# Side-chain replacements in a minibinder against a mycobacterial PE domain-containing protein

The target is a PE domain-containing protein from *Mycobacterium*.

Target sequence: MPPDLKVDIEWLRKDAKLWTDSATALAGFANTAAASKINSPFGSPAVGEMSYDPYTLIQDFLDAYNKFCDAVHDRAKVGETSMNGMGATLVAVANSFAATDIPR

Starting binder: HLVLTEKELEALARILLKNFRELGSLGFVKPLMHEVLEAFIKLVQYFLGDSKKTRAMVKAYKKTGDPIKALEAFLNA

Computed backbone of the complex, before any changes:
Amino acid sequence: MPPDLKVDIEWLRKDAKLWTDSATALAGFANTAAASKINSPFGSPAVGEMSYDPYTLIQDFLDAYNKFCDAVHDRAKVGETSMNGMGATLVAVANSFAATDIPR
Amino acid sequence: HLVLTEKELEALARILLKNFRELGSLGFVKPLMHEVLEAFIKLVQYFLGDSKKTRAMVKAYKKTGDPIKALEAFLNA
């Protein structure tokens, strides 16, 4: 294997690991967001209730908070998938180069 | 009939602060952090009225526009 090709393979594998390490961090964000959701302690909210009573204020807060948790979770999961895909692609390219020392 | 105490509101504020610090580095969540804080301010205004904690949180939010600093002010007041 030529020395320049071996160095290029090592760089590809290093970069792949950086992508998969970043995916692991995003998985951590997703898990935290999912674990942080708060179920309503009051059961099903009454439809058409007056605004500004304490039940409505608590439900409005929980809706906003759980929307934040869901947005973090959903976007972190998409990022995790994308970064693992990038890592896998770089590994495949590195393996292809390592195997390409003249196929015959 | 429905009552949230100062201690329960402090517990909610600590949960919000922890999650905003850990998750708030994702730029797309910043508008949602404002929505959550503004809903939390309404809760606090209802249950604690014009308390020292209520004023500290509202003043910090009005001055900085930062939900994290508003929650810190609420807890430290």

All structures and binding changes described here are computed predictions, unconfirmed by measurement.

## E22M and Y46L

The E22M/Y46L mutant shows a predicted loss in affinity. In the starting binder, Glu22 of helix 1 grazes target Phe29 and Thr32, while Tyr46 of helix 2 rests on target Pro54 and Leu57. The mutant cannot be placed reliably on the target, so contacts do not explain the loss. The starting design remains the current lead.

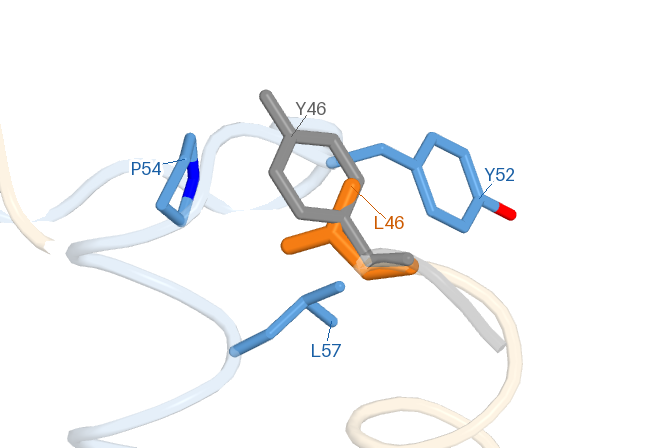
Y46L beside target Tyr52, Pro54 and Leu57, with the old side chain gray, the new one orange and target residues blue. Dashes in these pictures mark polar contacts in a single prediction; the text counts only contacts that most of the models share.

## N19H and V29W

Together, N19H and V29W appear to impair modelled binding. Binder Asn19, in helix 1, hydrogen-bonds to target Ser36 and Tyr65, and Val29, in helix 2, lies against target Phe68 and Val72. The larger rings may crowd these sites, but the mutant's position is too uncertain to tell. Neither replacement is kept.

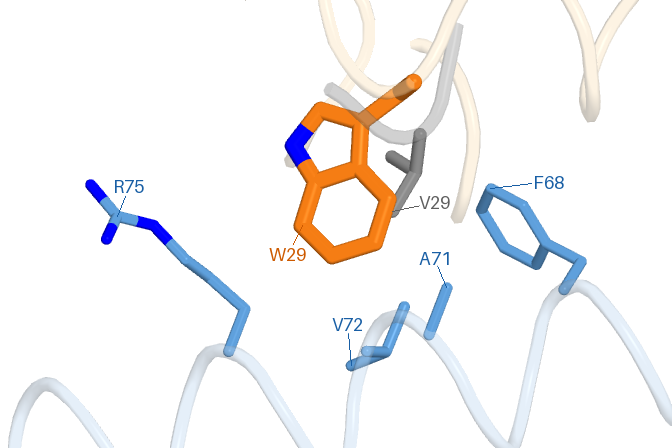
V29W near target Phe68, Ala71, Val72 and Arg75.

## E22K

Carrying E22K, the binder is essentially unchanged in predicted binding. Lys22 settles against target Phe29, which the glutamate only brushes. Neither closer contact nor reversed charge seems to matter much at this edge, and Glu22 stays.

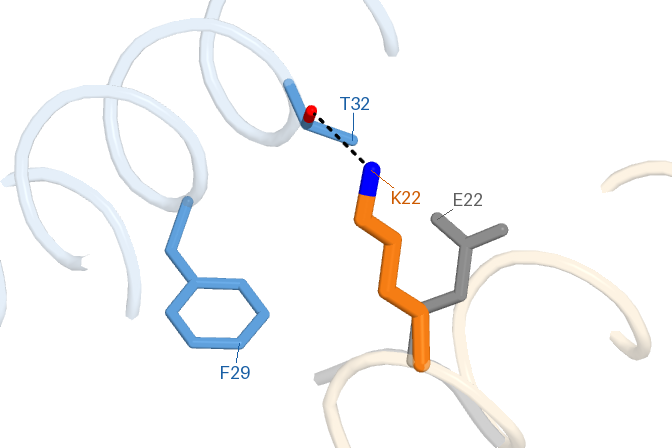
E22K beside target Phe29 and Thr32.

## E22H and K42W

When E22H and K42W are introduced into the current lead, computed binding is about the same. Binder His22 lies against target Phe29 and Thr32, while Trp42 in helix 2, like the lysine before it, scarcely reaches target Leu57. Binder Phe47 loses contact with target Ile58. The pair is not adopted.

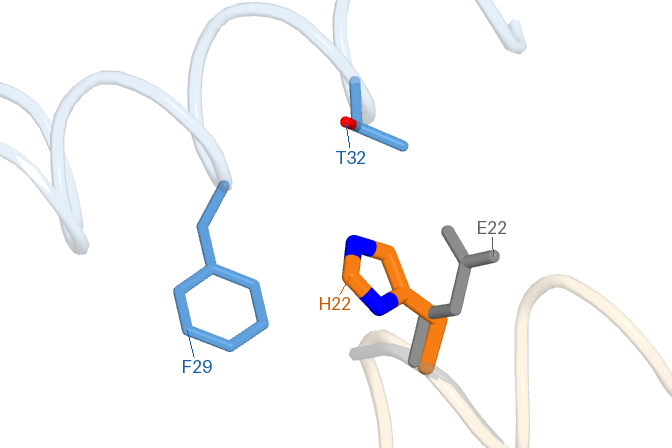
E22H beside target Phe29 and Thr32.

## L16T and V36T

L16T with V36T amounts to a predicted gain for binding. In helix 1, binder Thr16 keeps the leucine's contact with target Tyr65 but gives up Phe61. In helix 2, Thr36 preserves the valine's packing against target Phe61, Ala64 and Tyr65 and adds hydrogen bonds to the backbone of Ala64 and Tyr65. Elsewhere, binder Glu35 meets target Ala64, and binder Phe28 leaves target Val72.

Threonine has nearly the shape of valine, with a hydroxyl in place of a methyl, so it can fill the same space while bonding to the backbone. This plausibly explains the gain, although neither replacement is tested alone. The mutant becomes the current lead.

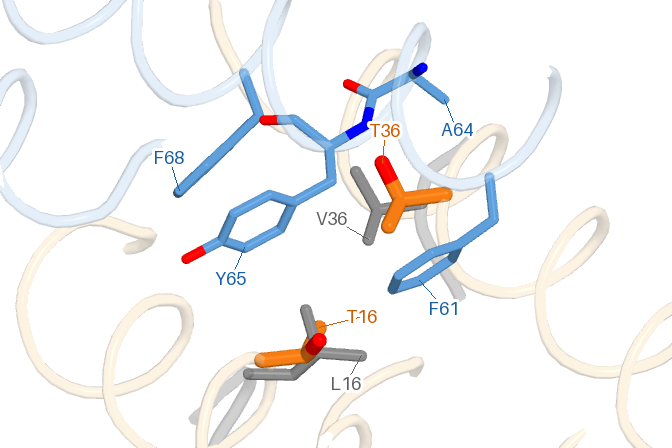
V36T and L16T with target Phe61, Ala64, Tyr65 and Phe68.

## L4M and G24V

The L4M/G24V mutant shows a computed loss in affinity. Both positions lie in binder loops. Met4 contacts target Ile58 as leucine does, whereas Val24 loses the glycine's faint contact with target Phe68. Binder Phe28 trades target Ala71 for Val72, and Thr36 loses its bond to the target's Tyr65 backbone. Valine may distort a turn suited to flexible glycine, but the cause is not isolated. Both are discarded.

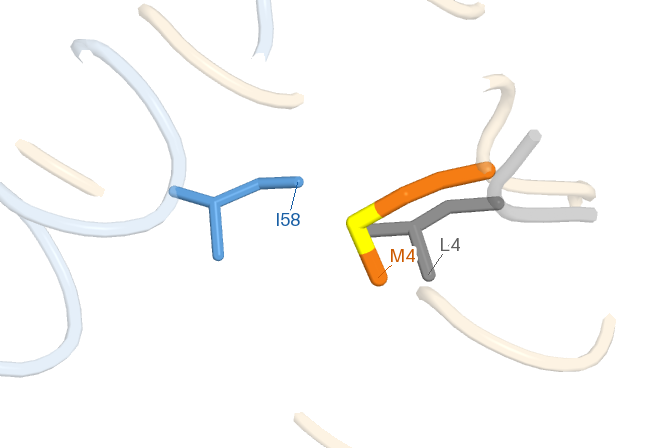
L4M beside target Ile58.

## L2Y and T36I

L2Y with T36I appears to weaken predicted binding. Leu2, in the binder's N-terminal loop, reaches target Phe42, Pro54, Tyr55 and Ile58, but tyrosine retains only Pro54. Binder Ile36 keeps the threonine's packing and adds target Phe68, yet has no hydroxyl for the backbone hydrogen bonds. Either loss could outweigh the added packing, which includes binder Leu26 and Phe28 against target Val72. The current lead stands.

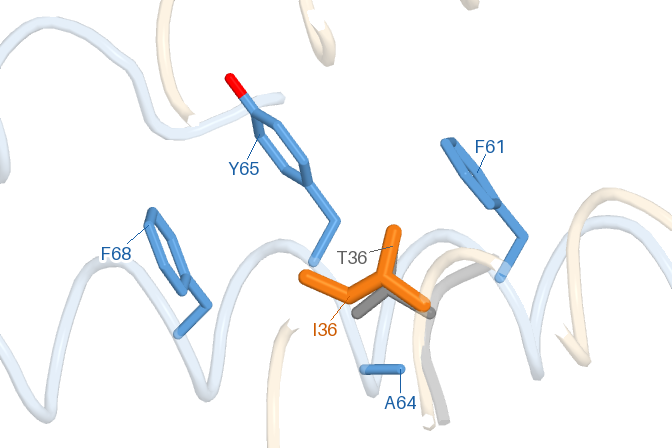
T36I among target Phe61, Ala64, Tyr65 and Phe68.

## N19T

Carrying N19T, the binder is predicted to bind better than the current lead. Thr19 gives up the asparagine's hydrogen bond to target Ser36, keeps that to Tyr65, and nestles against Tyr65 and Phe68. A compact side chain bearing both a hydroxyl and a methyl probably suits this aromatic patch better than a more polar amide. Here the gain belongs to a single replacement, which is carried forward.

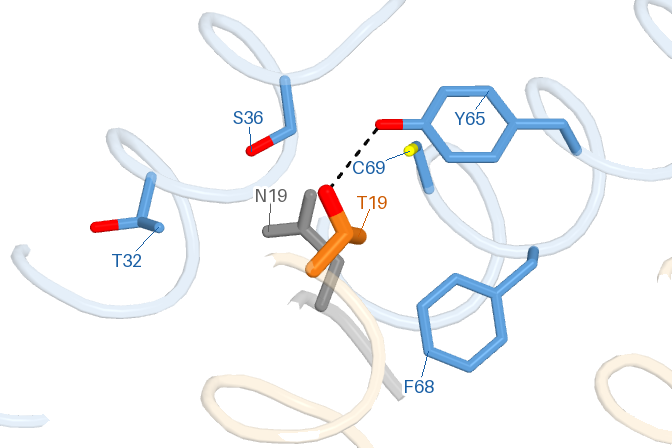
N19T among target Thr32, Ser36, Tyr65, Phe68 and Cys69.

## H1S

When H1S is introduced, modelled binding is left essentially unchanged. The binder's terminal histidine makes no lasting target contact, and serine only skims target Tyr55. The position seems too peripheral to matter, and His1 is retained.

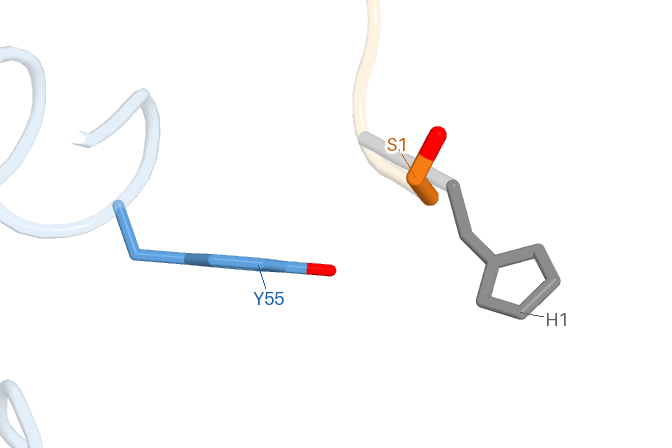
H1S near target Tyr55.

## T19F and F47Y

T19F with F47Y amounts to a large predicted loss for binding. Phenylalanine removes the hydroxyl through which binder Thr19 bonds to target Tyr65, and adds considerable bulk. Tyrosine adds a polar group to Phe47 of binder helix 2, which rests on nonpolar target Pro54 and Ile58. No reliable complex emerges. Crowding at position 19 would also fit the N19H mutant, but both cases involve another replacement. The pair is dropped.

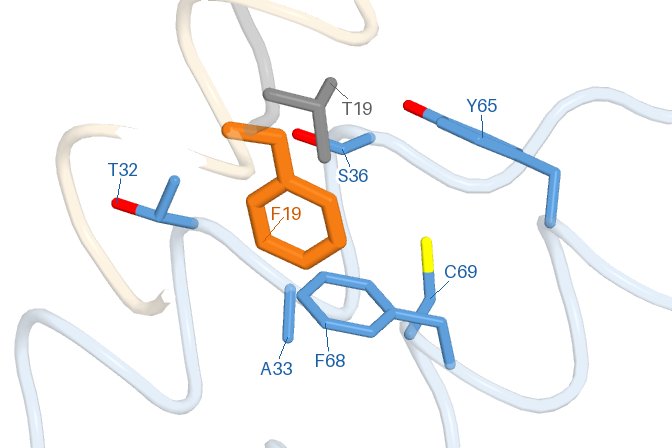
T19F among target Thr32, Ala33, Ser36, Tyr65, Phe68 and Cys69.

## F28R

The F28R mutant shows no appreciable change in predicted affinity. Binder Phe28, in helix 2, lies against target Ala71 and Arg75. Arginine keeps only the Arg75 contact, bringing like charges together. New contacts from binder Val29 to target Ala71 and Val72 may compensate. Phe28 stays.

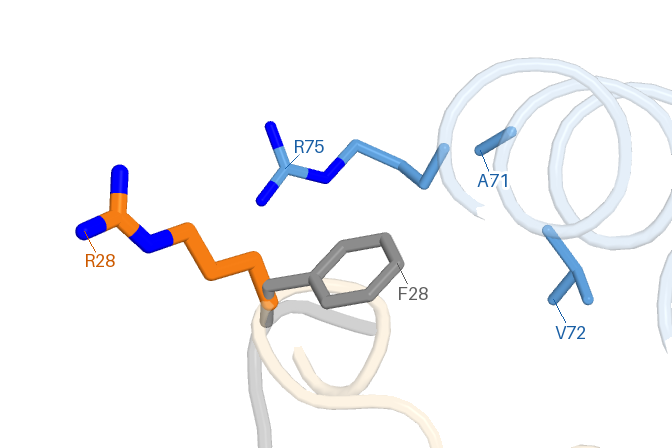
F28R beside target Ala71, Val72 and Arg75.

## I15K and L26F

Together, I15K and L26F appear to improve computed binding. In binder helix 1, Lys15 keeps the isoleucine's contact with target Ile38 and also reaches Ser36. In the loop between the binder's helices, Phe26 keeps the leucine's contact with target Val72 and adds Phe29. The long lysine chain and broad aromatic ring each extend the packing, so either or both may be responsible. This mutant becomes the current lead.

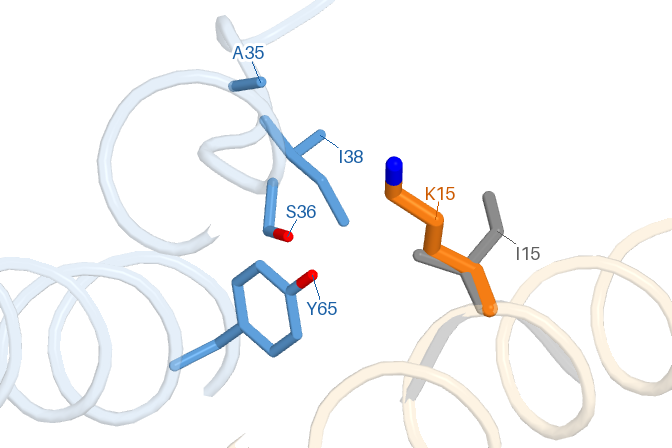
I15K near target Ala35, Ser36, Ile38 and Tyr65.

## F28E

Carrying F28E, the binder is expected to bind about as well as the current lead. Glu28 touches target Arg75 but loses the ring's contacts with Ala71 and Val72. Meanwhile, binder Phe26 gains target Leu26 and Ala76, and binder Val29 gains target Ala71. Since either charge is tolerated at position 28, electrostatics with target Arg75 probably count for little. The replacement is not kept.

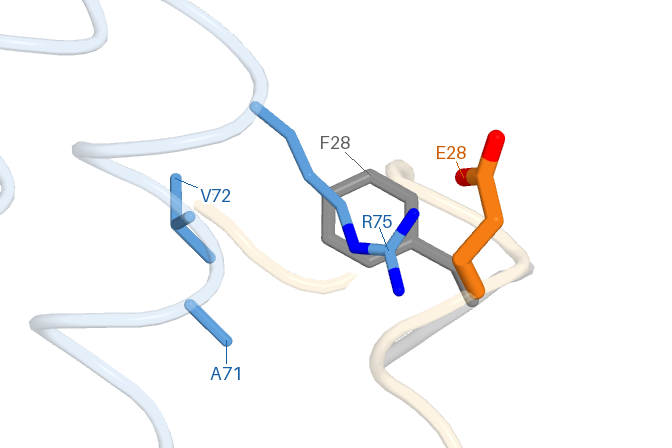
F28E beside target Ala71, Val72 and Arg75.

## L2V and M33Y

When L2V and M33Y enter the current lead, predicted binding is weakened. Binder Leu2 now contacts only target Tyr55, and valine adds Phe42 and Ile58. Tyr33, in binder helix 2, meets target Phe68 as methionine does. However, binder Phe28 loses target Val72, and Thr36 loses its bond to the target's Tyr65 backbone. The rigid tyrosine may shift the helix, although the contacts do not establish this. Both are set aside.

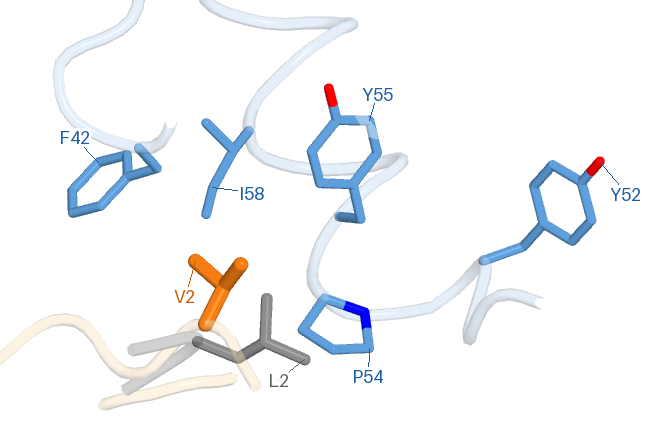
L2V among target Phe42, Tyr52, Pro54, Tyr55 and Ile58.

## L32Q and E35K

L32Q with E35K is neutral for modelled binding. In binder helix 2, Gln32 retains the leucine's packing against target Lys67 and Phe68 and hydrogen-bonds to the Ala64 backbone. Lys35 only grazes target Ala64, where the glutamate packs. Binder Thr36 again loses its bond to target Tyr65, so that loss does not always signal a poorer design. The current lead is retained.

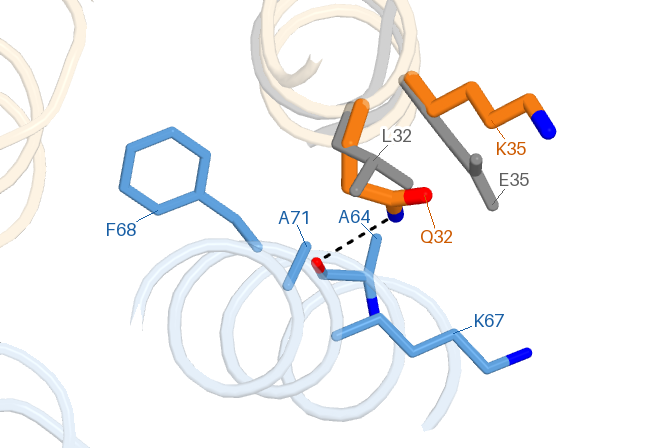
L32Q and E35K with target Ala64, Lys67, Phe68 and Ala71.

## A39R

The A39R mutant shows essentially no change in computed affinity. Binder Ala39, in helix 2, touches only target Phe61. Arginine lies along target Asp60, Phe61 and Ala64, bonds to the Asp60 backbone and forms a salt bridge with Asp63. Binder Leu2 also regains target Pro54. The cost of desolvating and immobilizing arginine may cancel these additions. Ala39 stays.

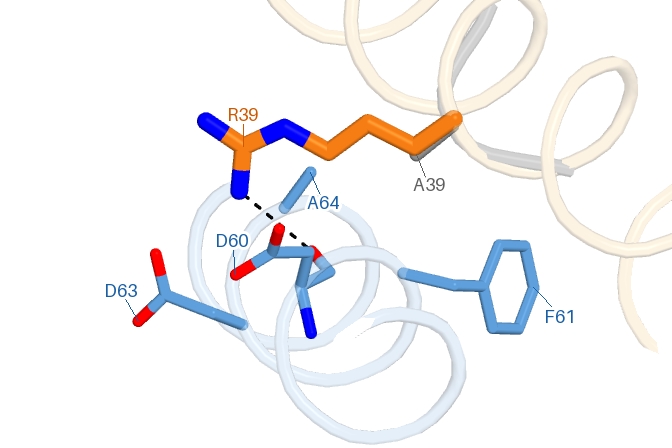
A39R with target Asp60, Phe61, Asp63 and Ala64.

## L2F and F40W

L2F with F40W appears to have little effect on predicted binding. Binder Phe2 adds target Phe42 and Ile58 to the leucine's Tyr55 contact. Trp40, in helix 2, meets target Phe61 as phenylalanine does, and binder Thr16 now reaches it too. The larger side chains fit without evident benefit and are not adopted.

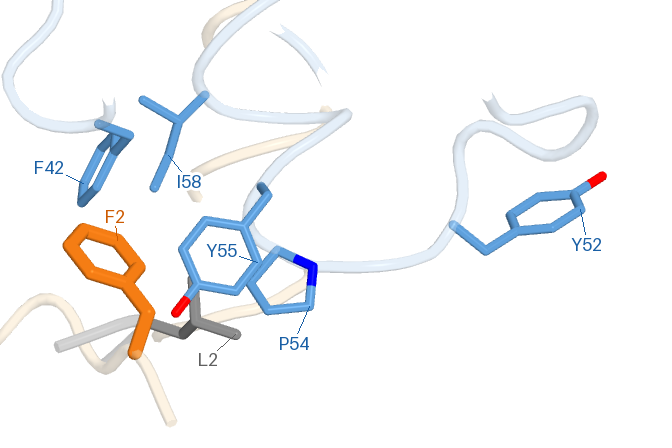
L2F among target Phe42, Tyr52, Pro54, Tyr55 and Ile58.

## Y46N

Carrying Y46N, the binder roughly matches the current lead in modelled binding. Asn46 keeps target Leu57 but loses Pro54, suggesting that the tyrosine ring is dispensable. Because binder position 22 also tolerates change, the earlier E22M/Y46L loss remains unexplained. Tyr46 is kept.

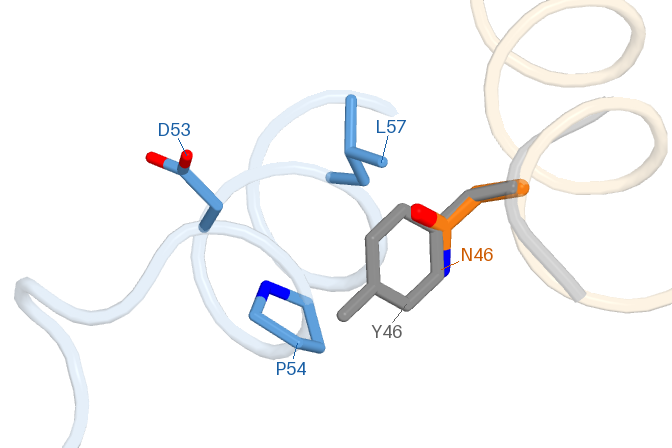
Y46N beside target Asp53, Pro54 and Leu57.

## I15K, L16T, N19T, L26F and V36T combined

The best design of the series carries these replacements and is predicted to bind far better than the starting binder, with a confidently modelled interface.

Final binder: HLVLTEKELEALARKTLKTFRELGSFGFVKPLMHETLEAFIKLVQYFLGDSKKTRAMVKAYKKTGDPIKALEAFLNA

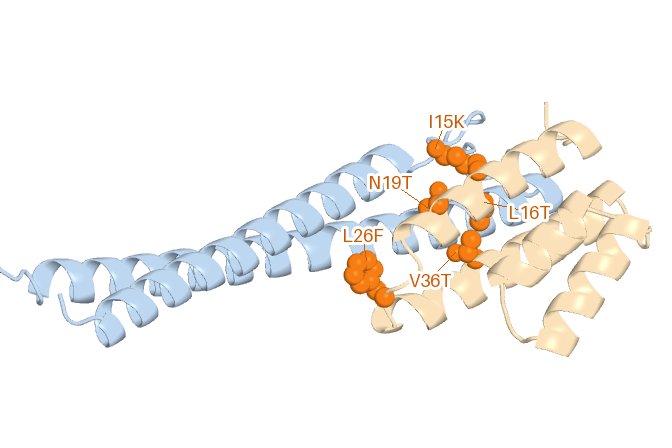
The whole final complex, with the target pale blue, the binder pale orange and side chains that differ from the start as orange spheres.

## What the predictions favor

The predictions favor a largely nonpolar face over target Phe61, Tyr65 and Phe68. Binder Leu12, Ala39, Phe40 and Leu43 cover target Phe61, while binder Phe20, Leu23, Val29, Leu32 and Met33 surround target Phe68. Within this face, small side chains that both pack and hydrogen-bond are preferred: threonine at binder position 19 and probably at 36, the latter introduced alongside Thr16. At the margin, binder Lys15 and Phe26 are favored as a pair, reaching target Ser36 and Phe29 respectively.

Rings at binder position 19 and loss of the hydroxyl at 36 look best avoided, as does added bulk at 24, 29 or 33, although each warning rests on paired replacements. New charges at binder positions 22, 28 and 39 bring no predicted advantage, even when a salt bridge forms.